Nanobody variants against a SnoaL-like domain-containing protein

A helical methionine sits among the hydrophobic side chains of this site on a SnoaL-like domain-containing protein, where the CDR3 loop of the starting nanobody meets the target. Every binding outcome here is a prediction drawn from computed structures of the two proteins together, with nothing measured.

Target sequence: MRNPSDVVKAYFDAWSAKDEAKVRGTLAPGVRFEGVLASAEGVEACVKGLVHGMWKVSPRMTVLHRFVDGDDVLTWFEIHPFDKGPVQVANWSHVEDGLITHIRVTFDPRPMLEAR

Starting nanobody: QVQLQESGGGLVQPGGSLRLSCAASGFSNRNAALSWVRQAPGEGREWVSFIILRTGSTYYADSVKGRFTIARDNVKNTLYLLMDSLKSDDTAVYYCAKYDFLLLFKGSTYWGQGTQVTVSS

In silico complex, binder last:
């Protein structure tokens, strides 16, 4: 059984490497994503958002800090959407049976929605 | 097909109020926002306010915070911008826009044709 910190670290490392298969390997089949802008259910929806969206919009992603409380992992990271930013994001991930089952993110969405 | 149609613009004196409306139809996706964006003559487009459809959360540009209120009537699929304490700097064409989202990013954007707001003494 992979501990919560290791599986969440693997998720973010796979994100940095743009490795879709490794991202899939960290997610439970019924994973639920809840964000400021959007929600998604299931591995395919979450991976689609990363591969066809976030990796194109913000190729750079940098983890700043990670905190672990049992099965819950909070990762503080930065993105640079459309070469703007940085936008700091808090990701809460819940781990069950060595896989991420829930992801919630919090950030200020205003820079992402500017017309220019 | 997404359809956005603004109305309610006009001429108003400084300190006055207006309510803009946007009939917003042709979509059911909750991973989206509706927004007001304005463009003054010779300037780029400036976002004014938006509401996240999934959560109802509202956001305002610093220049309008406390004076403008965004609201949505989900039954009528109508977006409103209530503008109070209008200033000459608020003069612009106001556009209704819809943004689709995928996780953390903005995807497709759909625009209305705009409605003119003029604030003059």
């Amino acid at each position: 059984m992979r501990n919560p910190s290791d599986v969440v670290k693997a998720y973010f490392d796979a994100w940095s490497a743009k490795d879709e298969a490794k991202v899939r390997g960290t997610l439970a089949p019924g994973v639920r994503f809840e964000g400021v802008l959007a929600s998604a259910e299931g591995v395919e929806a979450c991976v689609k958002g990363l591969v066809h969206g976030m990796w194109k919009v913000s190729p750079r992603m940098t983890v700043l800090h990670r905190f672990v409380d049992g099965d819950d992992v909070l990762t503080w990271f930065e993105i640079h959407p459309f070469d703007k930013g940085p936008v700091q994001v808090a990701n809460w991930s819940h781990v069950e049976d060595g896989l991420i089952t829930h992801i919630r993110v919090t950030f200020d969405p205003r820079p992402m929605l500017e017309a220019r | 097909q997404v359809q956005l149609q603004e109305s309610g613009g006009g001429l108003v004196q400084p300190g006055g109020s207006l309510r803009l409306s946007c009939a917003a139809s042709g979509f059911s996706n909750r991973n989206a926002a509706l927004s007001w964006v304005r463009q003054a003559p010779g300037e780029g487009r400036e976002w004014v306010s938006f509401i996240i459809l999934r959560t109802g959360s509202t956001y305002y540009a610093d220049s309008v915070k406390g004076r403008f209120t965004i609201a949505r009537d989900n039954v009528k699929n109508t977006l409103y911008l209530l503008m109070d304490s209008l200033k000459s700097d608020d003069t612009a064409v106001y556009y209704c826009a819809k943004y689709d989202f995928l996780l953390l990013f903005k995807g497709s954007t759909y625009w209305g044709q705009g409605t003119q707001v003029t604030v003059s003494s």

Numbering is sequential along each chain and follows no antibody scheme. At the start, the binder's CDR3 presents F101, L103, L104 and F105 to the target, the last two meeting that methionine, M54. Binder N31 and R54 hydrogen-bond to the target backbone at S39 and G35, while binder W47, F50 and Y59 lie along the target helix spanning P109 to E114. Each variant is made from and compared with the working design, the best so far.

The first swap is F105→P, replacing the CDR3 ring that rests on target M54 and V57. The calculation strongly disfavors it and finds no reliable pose. Proline removes most of the hydrophobic surface and may also distort the loop.

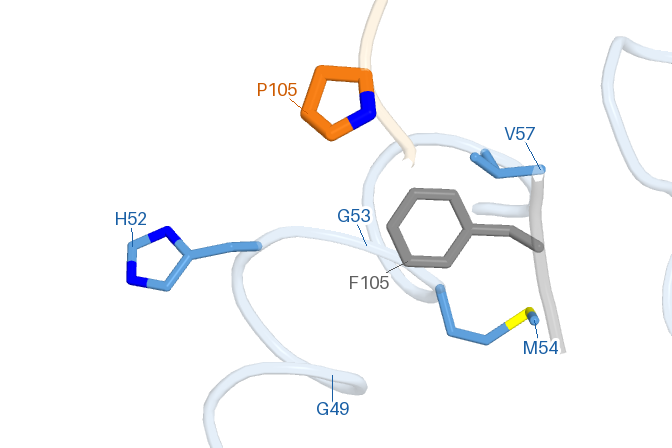
F105→P overlaid on the earlier pose, with the old side chain gray, the new one orange and target residues including M54 and V57 blue. Dashes in these pictures mark polar contacts in a single prediction; the discussion ignores those that don't recur across predictions.

F105→G removes the same side chain from target M54 and V57 altogether. The variant ranks worse, again without a dependable pose. Since both a rigid and a flexible replacement lose, the missing ring is the likely common cause, and the starting sequence stays.

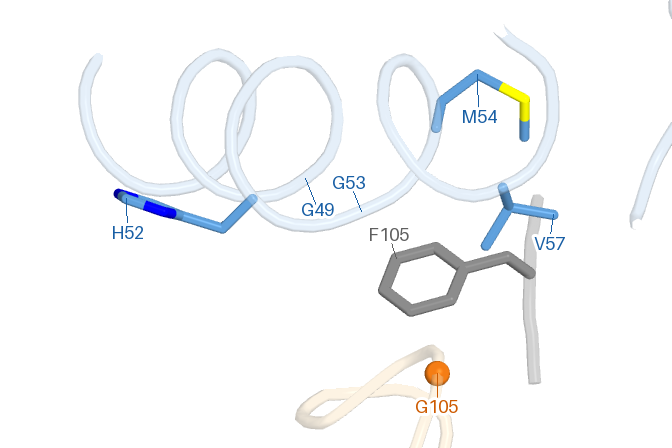
F105→G overlaid on the earlier pose, near target G53, M54 and V57.

K106→G + T109→E changes a CDR3 lysine that lies against target L113 and a threonine with no lasting contact. Computed binding goes up, and this becomes the working design. G106 grazes target G53 and V57, E109 just reaches target R116, and binder F105 gains target L37, although binder L104 loses target V105. Glycine may let the loop settle, and the more negative charge may suit R116, but the two effects are not separated.

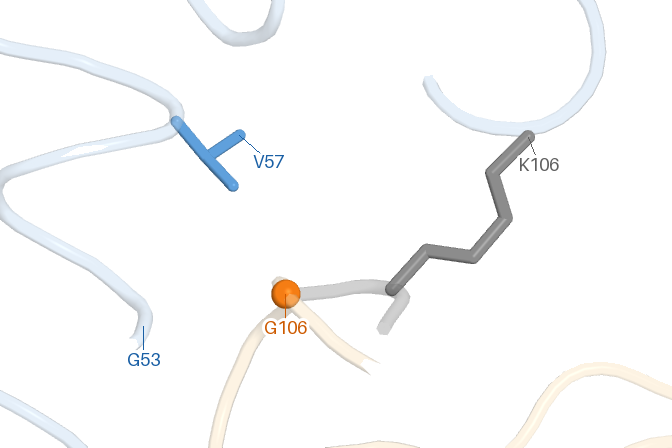
K106→G near target G53 and V57, with the old binder overlaid on the new pose.

R54→G + F101→I + L104→A shrinks three side chains. In CDR2, R54 bonds to the backbone of target G35 and touches E34, A38 and S39; F101 covers target L37, and L104 meets target M54 and F107. The variant ranks far worse. It has no trustworthy pose, plausibly because packing and a hydrogen bond disappear together.

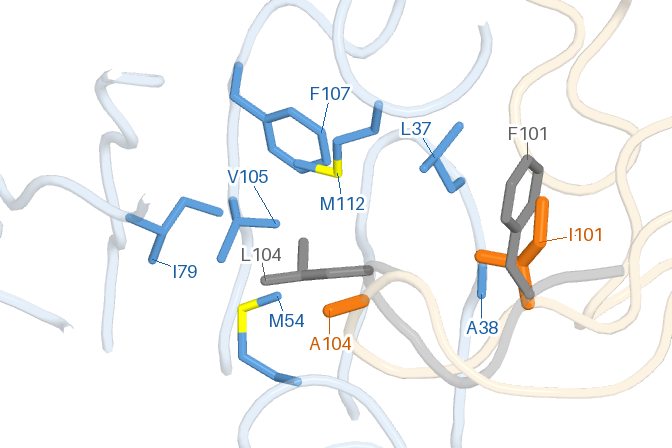
L104→A + F101→I with target L37, M54 and F107.

L104→I moves the branch point of the side chain touching target M54 and F107. Computed binding is essentially unchanged, so leucine stays. Isoleucine keeps both partners, suggesting that this pocket tolerates different hydrophobic shapes of similar size.

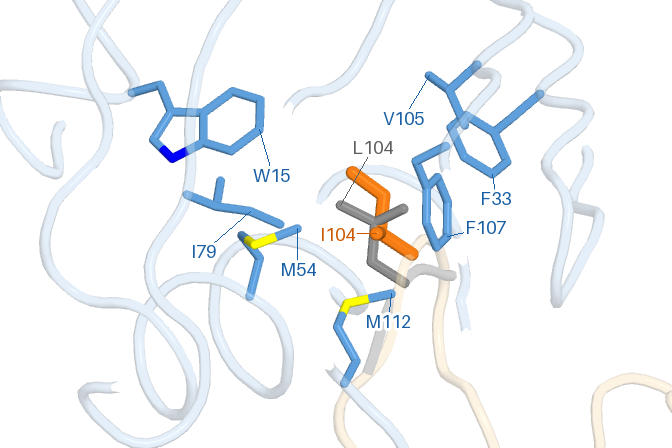
L104→I among target F33, M54, I79 and F107.

N31→L replaces a CDR1 asparagine that touches target A38 and hydrogen-bonds to the S39 backbone. The swap is predicted to weaken binding greatly, and the binder's placement becomes uncertain. Leucine is similar in size, but its side chain cannot hydrogen-bond, which probably matters beside exposed backbone.

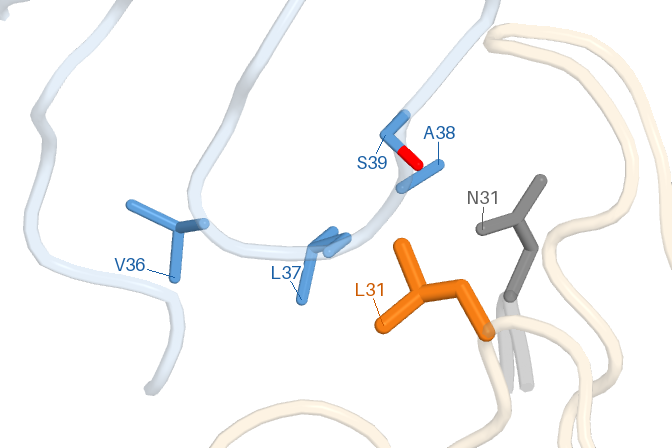
N31→L overlaid on the earlier pose, beside target A38 and S39.

Y59→Q exchanges the CDR2 ring lying on target P109 and R110 for a flexible amide. It ranks about the same and is not kept. Glutamine retains only R110, while binder L103 and L104 pick up target L50 and V105, respectively. The ring appears dispensable.

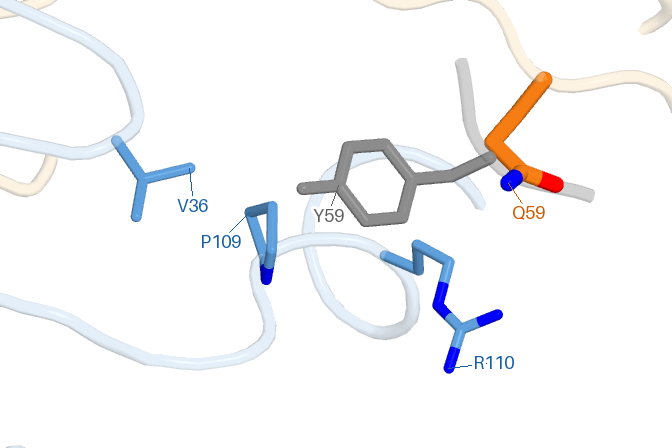
Y59→Q beside target P109 and R110.

Y59→N + F101→N + F105→L removes three aromatic rings. Y59 touches target P109 and R110, F101 covers target L37, and F105 now nestles among target L37, M54, V57, I79, P81, F107 and M112. Computed binding drops sharply, with no convincing pose. Leucine may underfill the space around position 105, though the asparagines could share the blame.

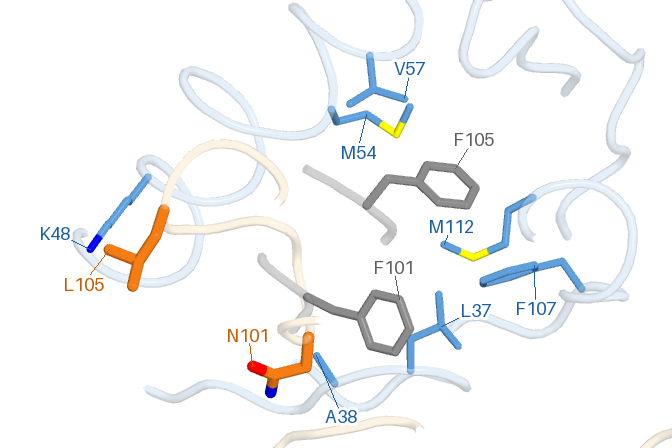
F105→L + F101→N overlaid on the earlier pose, with target L37, M54, V57 and M112.

N31→L + R54→P replaces the residues that hydrogen-bond to the target backbone at S39 and G35. The pair is heavily disfavored by the calculation, and no clear pose emerges. N31→L alone already carries a large penalty, so this says little about proline.

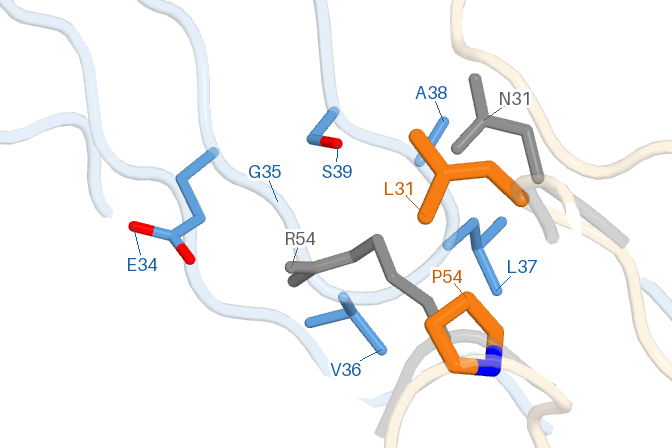
R54→P + N31→L overlaid on the earlier pose, along target E34 to S39.

A32→G + L102→E + L104→M spans CDR1 and CDR3. A32 brushes target L37, L102 skims target K48, G49, H52 and G53, and L104 sits on target M54 and F107. The variant ranks better and becomes the working design. G32 forms a backbone-to-backbone hydrogen bond with target L37, M104 additionally reaches target I79, and E102 lies loosely by target K48 and G49. Binder D100 and G106 gain backbone hydrogen bonds to target R116, and binder F101 now leans on it, though binder N31 loses its contacts. Glycine may allow a closer approach and methionine a deeper fit, but no swap can be credited alone.

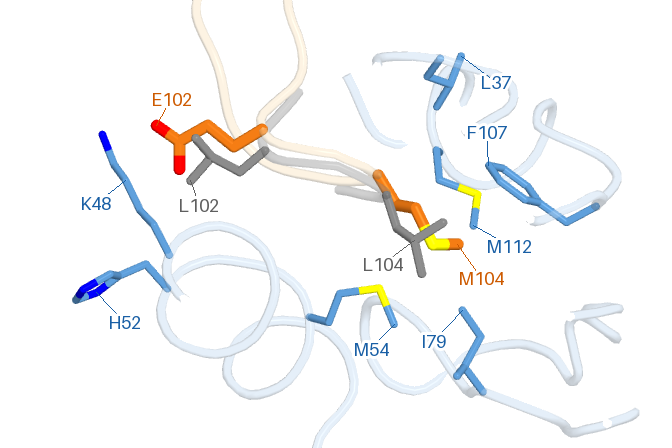
L104→M + L102→E with target K48, M54, I79 and F107.

Y59→N + F101→S puts small polar residues in place of the tyrosine on target P109 and R110 and the phenylalanine on target L37, L113 and R116. The ranking hardly moves, and the working design stands. N59 hydrogen-bonds to target E114, S101 still touches target L37, and binder D100 and G106 lose their bonds to target R116. New contacts may offset the losses, and neither ring seems essential in this background.

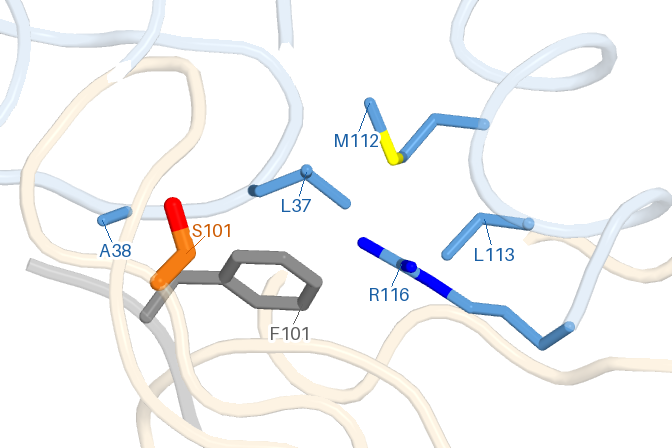
F101→S near target L37, L113 and R116.

M104→L + E109→Q restores leucine where methionine meets target M54, I79 and F107, and neutralizes the glutamate now salt-bridged to target R116. A large reduction in affinity is expected. L104 trades target I79 for F33 and V105, Q109 touches R116 without a charge pairing, and binder K65 comes near the like-charged target R110. Since leucine served in earlier working designs, the lost salt bridge is a reasonable suspect, though it is not isolated.

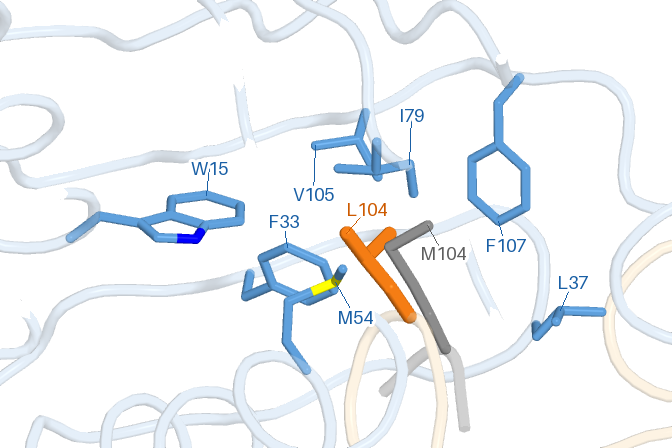
M104→L among target F33, M54, I79, V105 and F107.

F101→Y + G106→L + G107→P adds a hydroxyl to the ring on target L37, L113 and R116, and replaces two glycines whose backbones bond to R116. This variant ranks worse. Y101 loses R116, P107 merely rests against it, and L106 reaches target V57. Binder L103 and M104 lose target F33 and F107, respectively, hinting that a bulkier, stiffer loop seats less well.

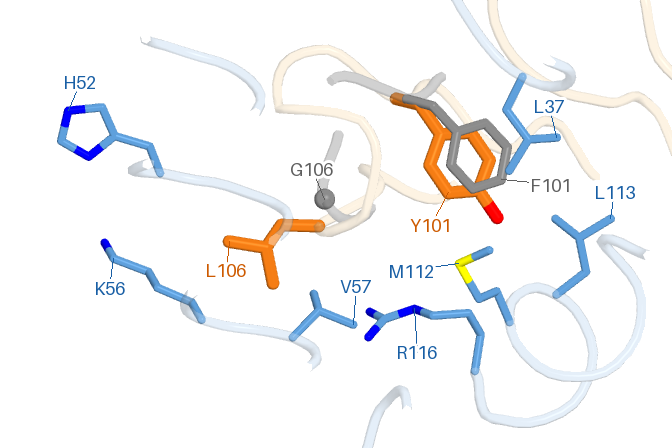
F101→Y + G106→L with target L37, V57, L113 and R116.

Y59→R + F101→L + F105→M alters the rings on target P109 and R110, on target L37, L113 and R116, and in the pocket of target M54, V57, I79, P81, F82 and M112, respectively. Predicted binding weakens greatly, leaving no credible pose. Methionine may substitute poorly for the flat ring, and arginine may be repelled by target R110.

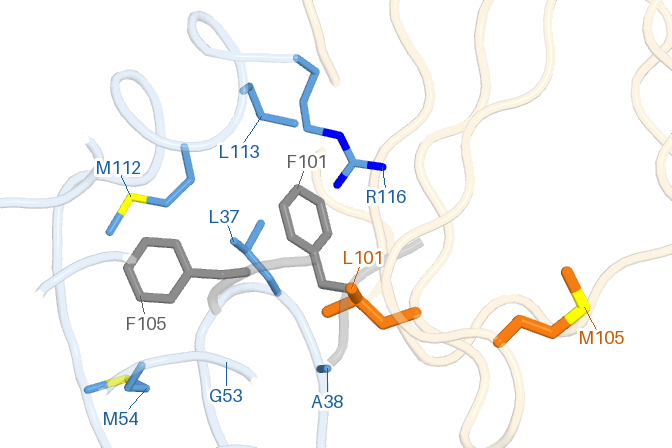
F105→M + F101→L overlaid on the earlier pose, near target L37, M54 and M112.

Y99→R + L103→N + S108→R changes three CDR3 residues. Y99 lies against target R116, the S108 backbone bonds to it, and L103 touches target F33 and G49. Computed binding falls steeply. R99 bonds to the backbone of target M112, L113 and A115 but sits close to positive R116, while N103 only skims the target and R108 has no stable partner. Charge repulsion and lost hydrophobic packing probably outweigh the new bonds.

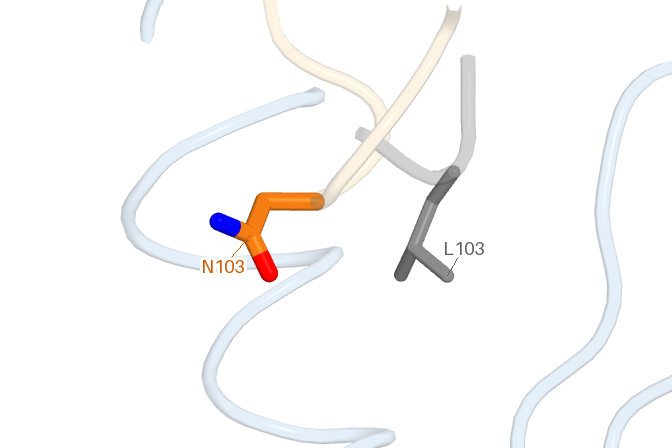
L103→N with the old binder overlaid on the new pose and no target residue near enough to draw.

Y99→E places an acid where the tyrosine meets target R116. It ranks far worse, with no well-defined pose. As variants with either charge here lose, the position likely needs the ring's packing or its support of the loop.

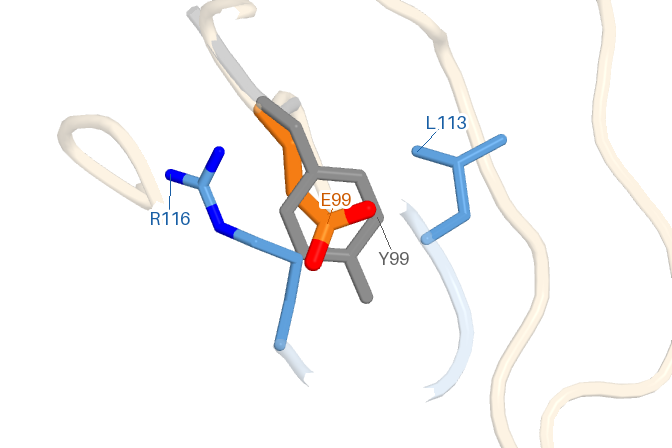
Y99→E overlaid on the earlier pose, near target L113 and R116.

L103→Q + F105→Y adds polarity to the leucine on target F33 and G49 and the phenylalanine in the pocket by target M54. The calculation disfavors the pair. The pose shifts: Q103 makes no lasting contact, Y105 hydrogen-bonds to target K48, and binder M104 leaves target M54. The nonpolar pocket probably cannot repay the cost of stripping water from these polar groups.

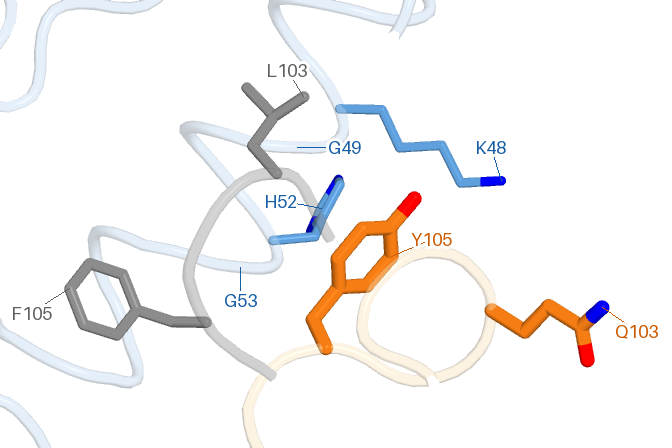
F105→Y + L103→Q near target K48, G49 and H52, with the old binder overlaid on the new pose.

R30→N shortens a CDR1 arginine that only brushes target L37, A38, S39 and E41. The swap is predicted to strengthen binding and joins the working design. N30 has no persistent contact, but binder N31 regains target A38 and its bond to the S39 backbone, and binder E102 forms a salt bridge with target K48. The benefit seems indirect, perhaps from easier seating of CDR1.

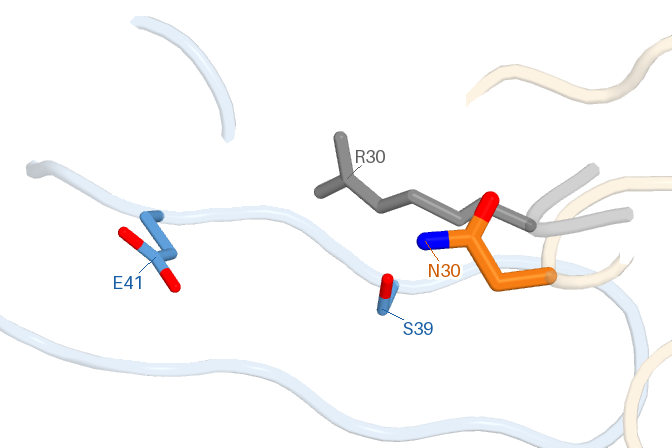
R30→N near target S39 and E41.

F50→S trims the CDR2 ring resting on target L113. Computed binding goes down, so phenylalanine stays. Serine still touches L113, and binder W47 and Y59 now reach it too, but binder I52, D100 and F101 lose contacts with target V36, R116 and M112, respectively. The ring's bulk may help position its neighbors.

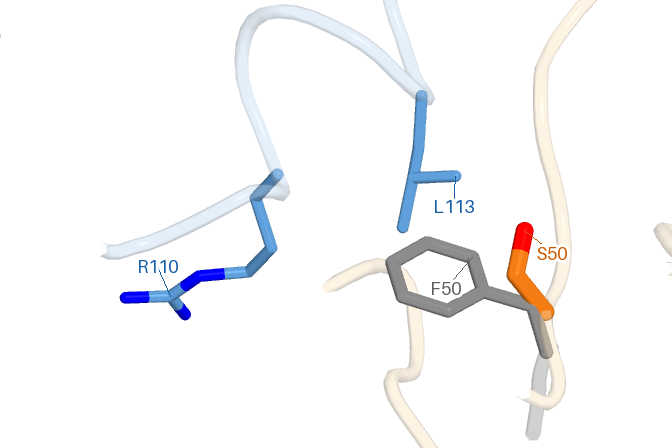
F50→S beside target R110 and L113.

The best design overall carries R30→N + A32→G + L102→E + L104→M + K106→G + T109→E. It ranks far better than the start, and its predicted interface is moderately confident.

Final nanobody: QVQLQESGGGLVQPGGSLRLSCAASGFSNNNGALSWVRQAPGEGREWVSFIILRTGSTYYADSVKGRFTIARDNVKNTLYLLMDSLKSDDTAVYYCAKYDFELMFGGSEYWGQGTQVTVSS

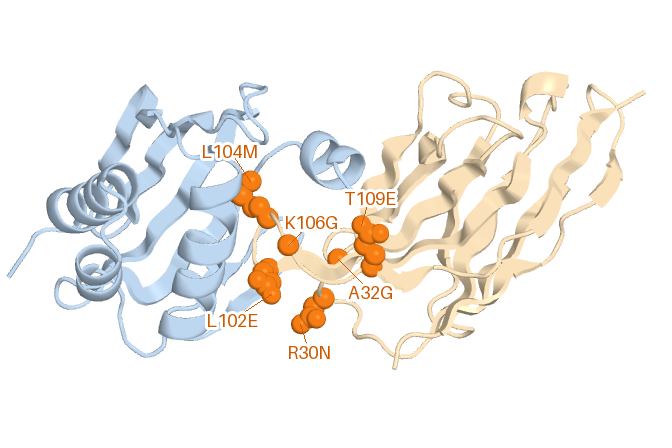
The final complex, with the target pale blue, the binder pale orange and side chains changed from the start as orange spheres.

For this target, the predictions favor a hydrophobic CDR3 tip: L103 against target F33, C46 and G49, M104 against target M54 and F107, and F105 among target M54, V57, P81, F82 and M112. Every variant that replaces F105 ranks lower, whereas position 104 accepts more than one sizable nonpolar side chain. Around target R116, they favor the Y99 ring, an acid at 109, and backbone hydrogen bonds from D100, G106, G107 and S108. Binder E102 adds a charge pairing with target K48, although both acids arrived alongside other swaps.

Along target G35 to S39, the preferred binder has hydrogen-bonding side chains at 31 and 54, glycine at 32 and asparagine over arginine at 30. It also keeps a bulky F50 on target L113, while positions 59 and 101 allow some latitude. The calculations argue against polar groups at the CDR3 tip, a charge at 99, leucine at 31, and bulky or rigid replacements for the glycines at 106 and 107.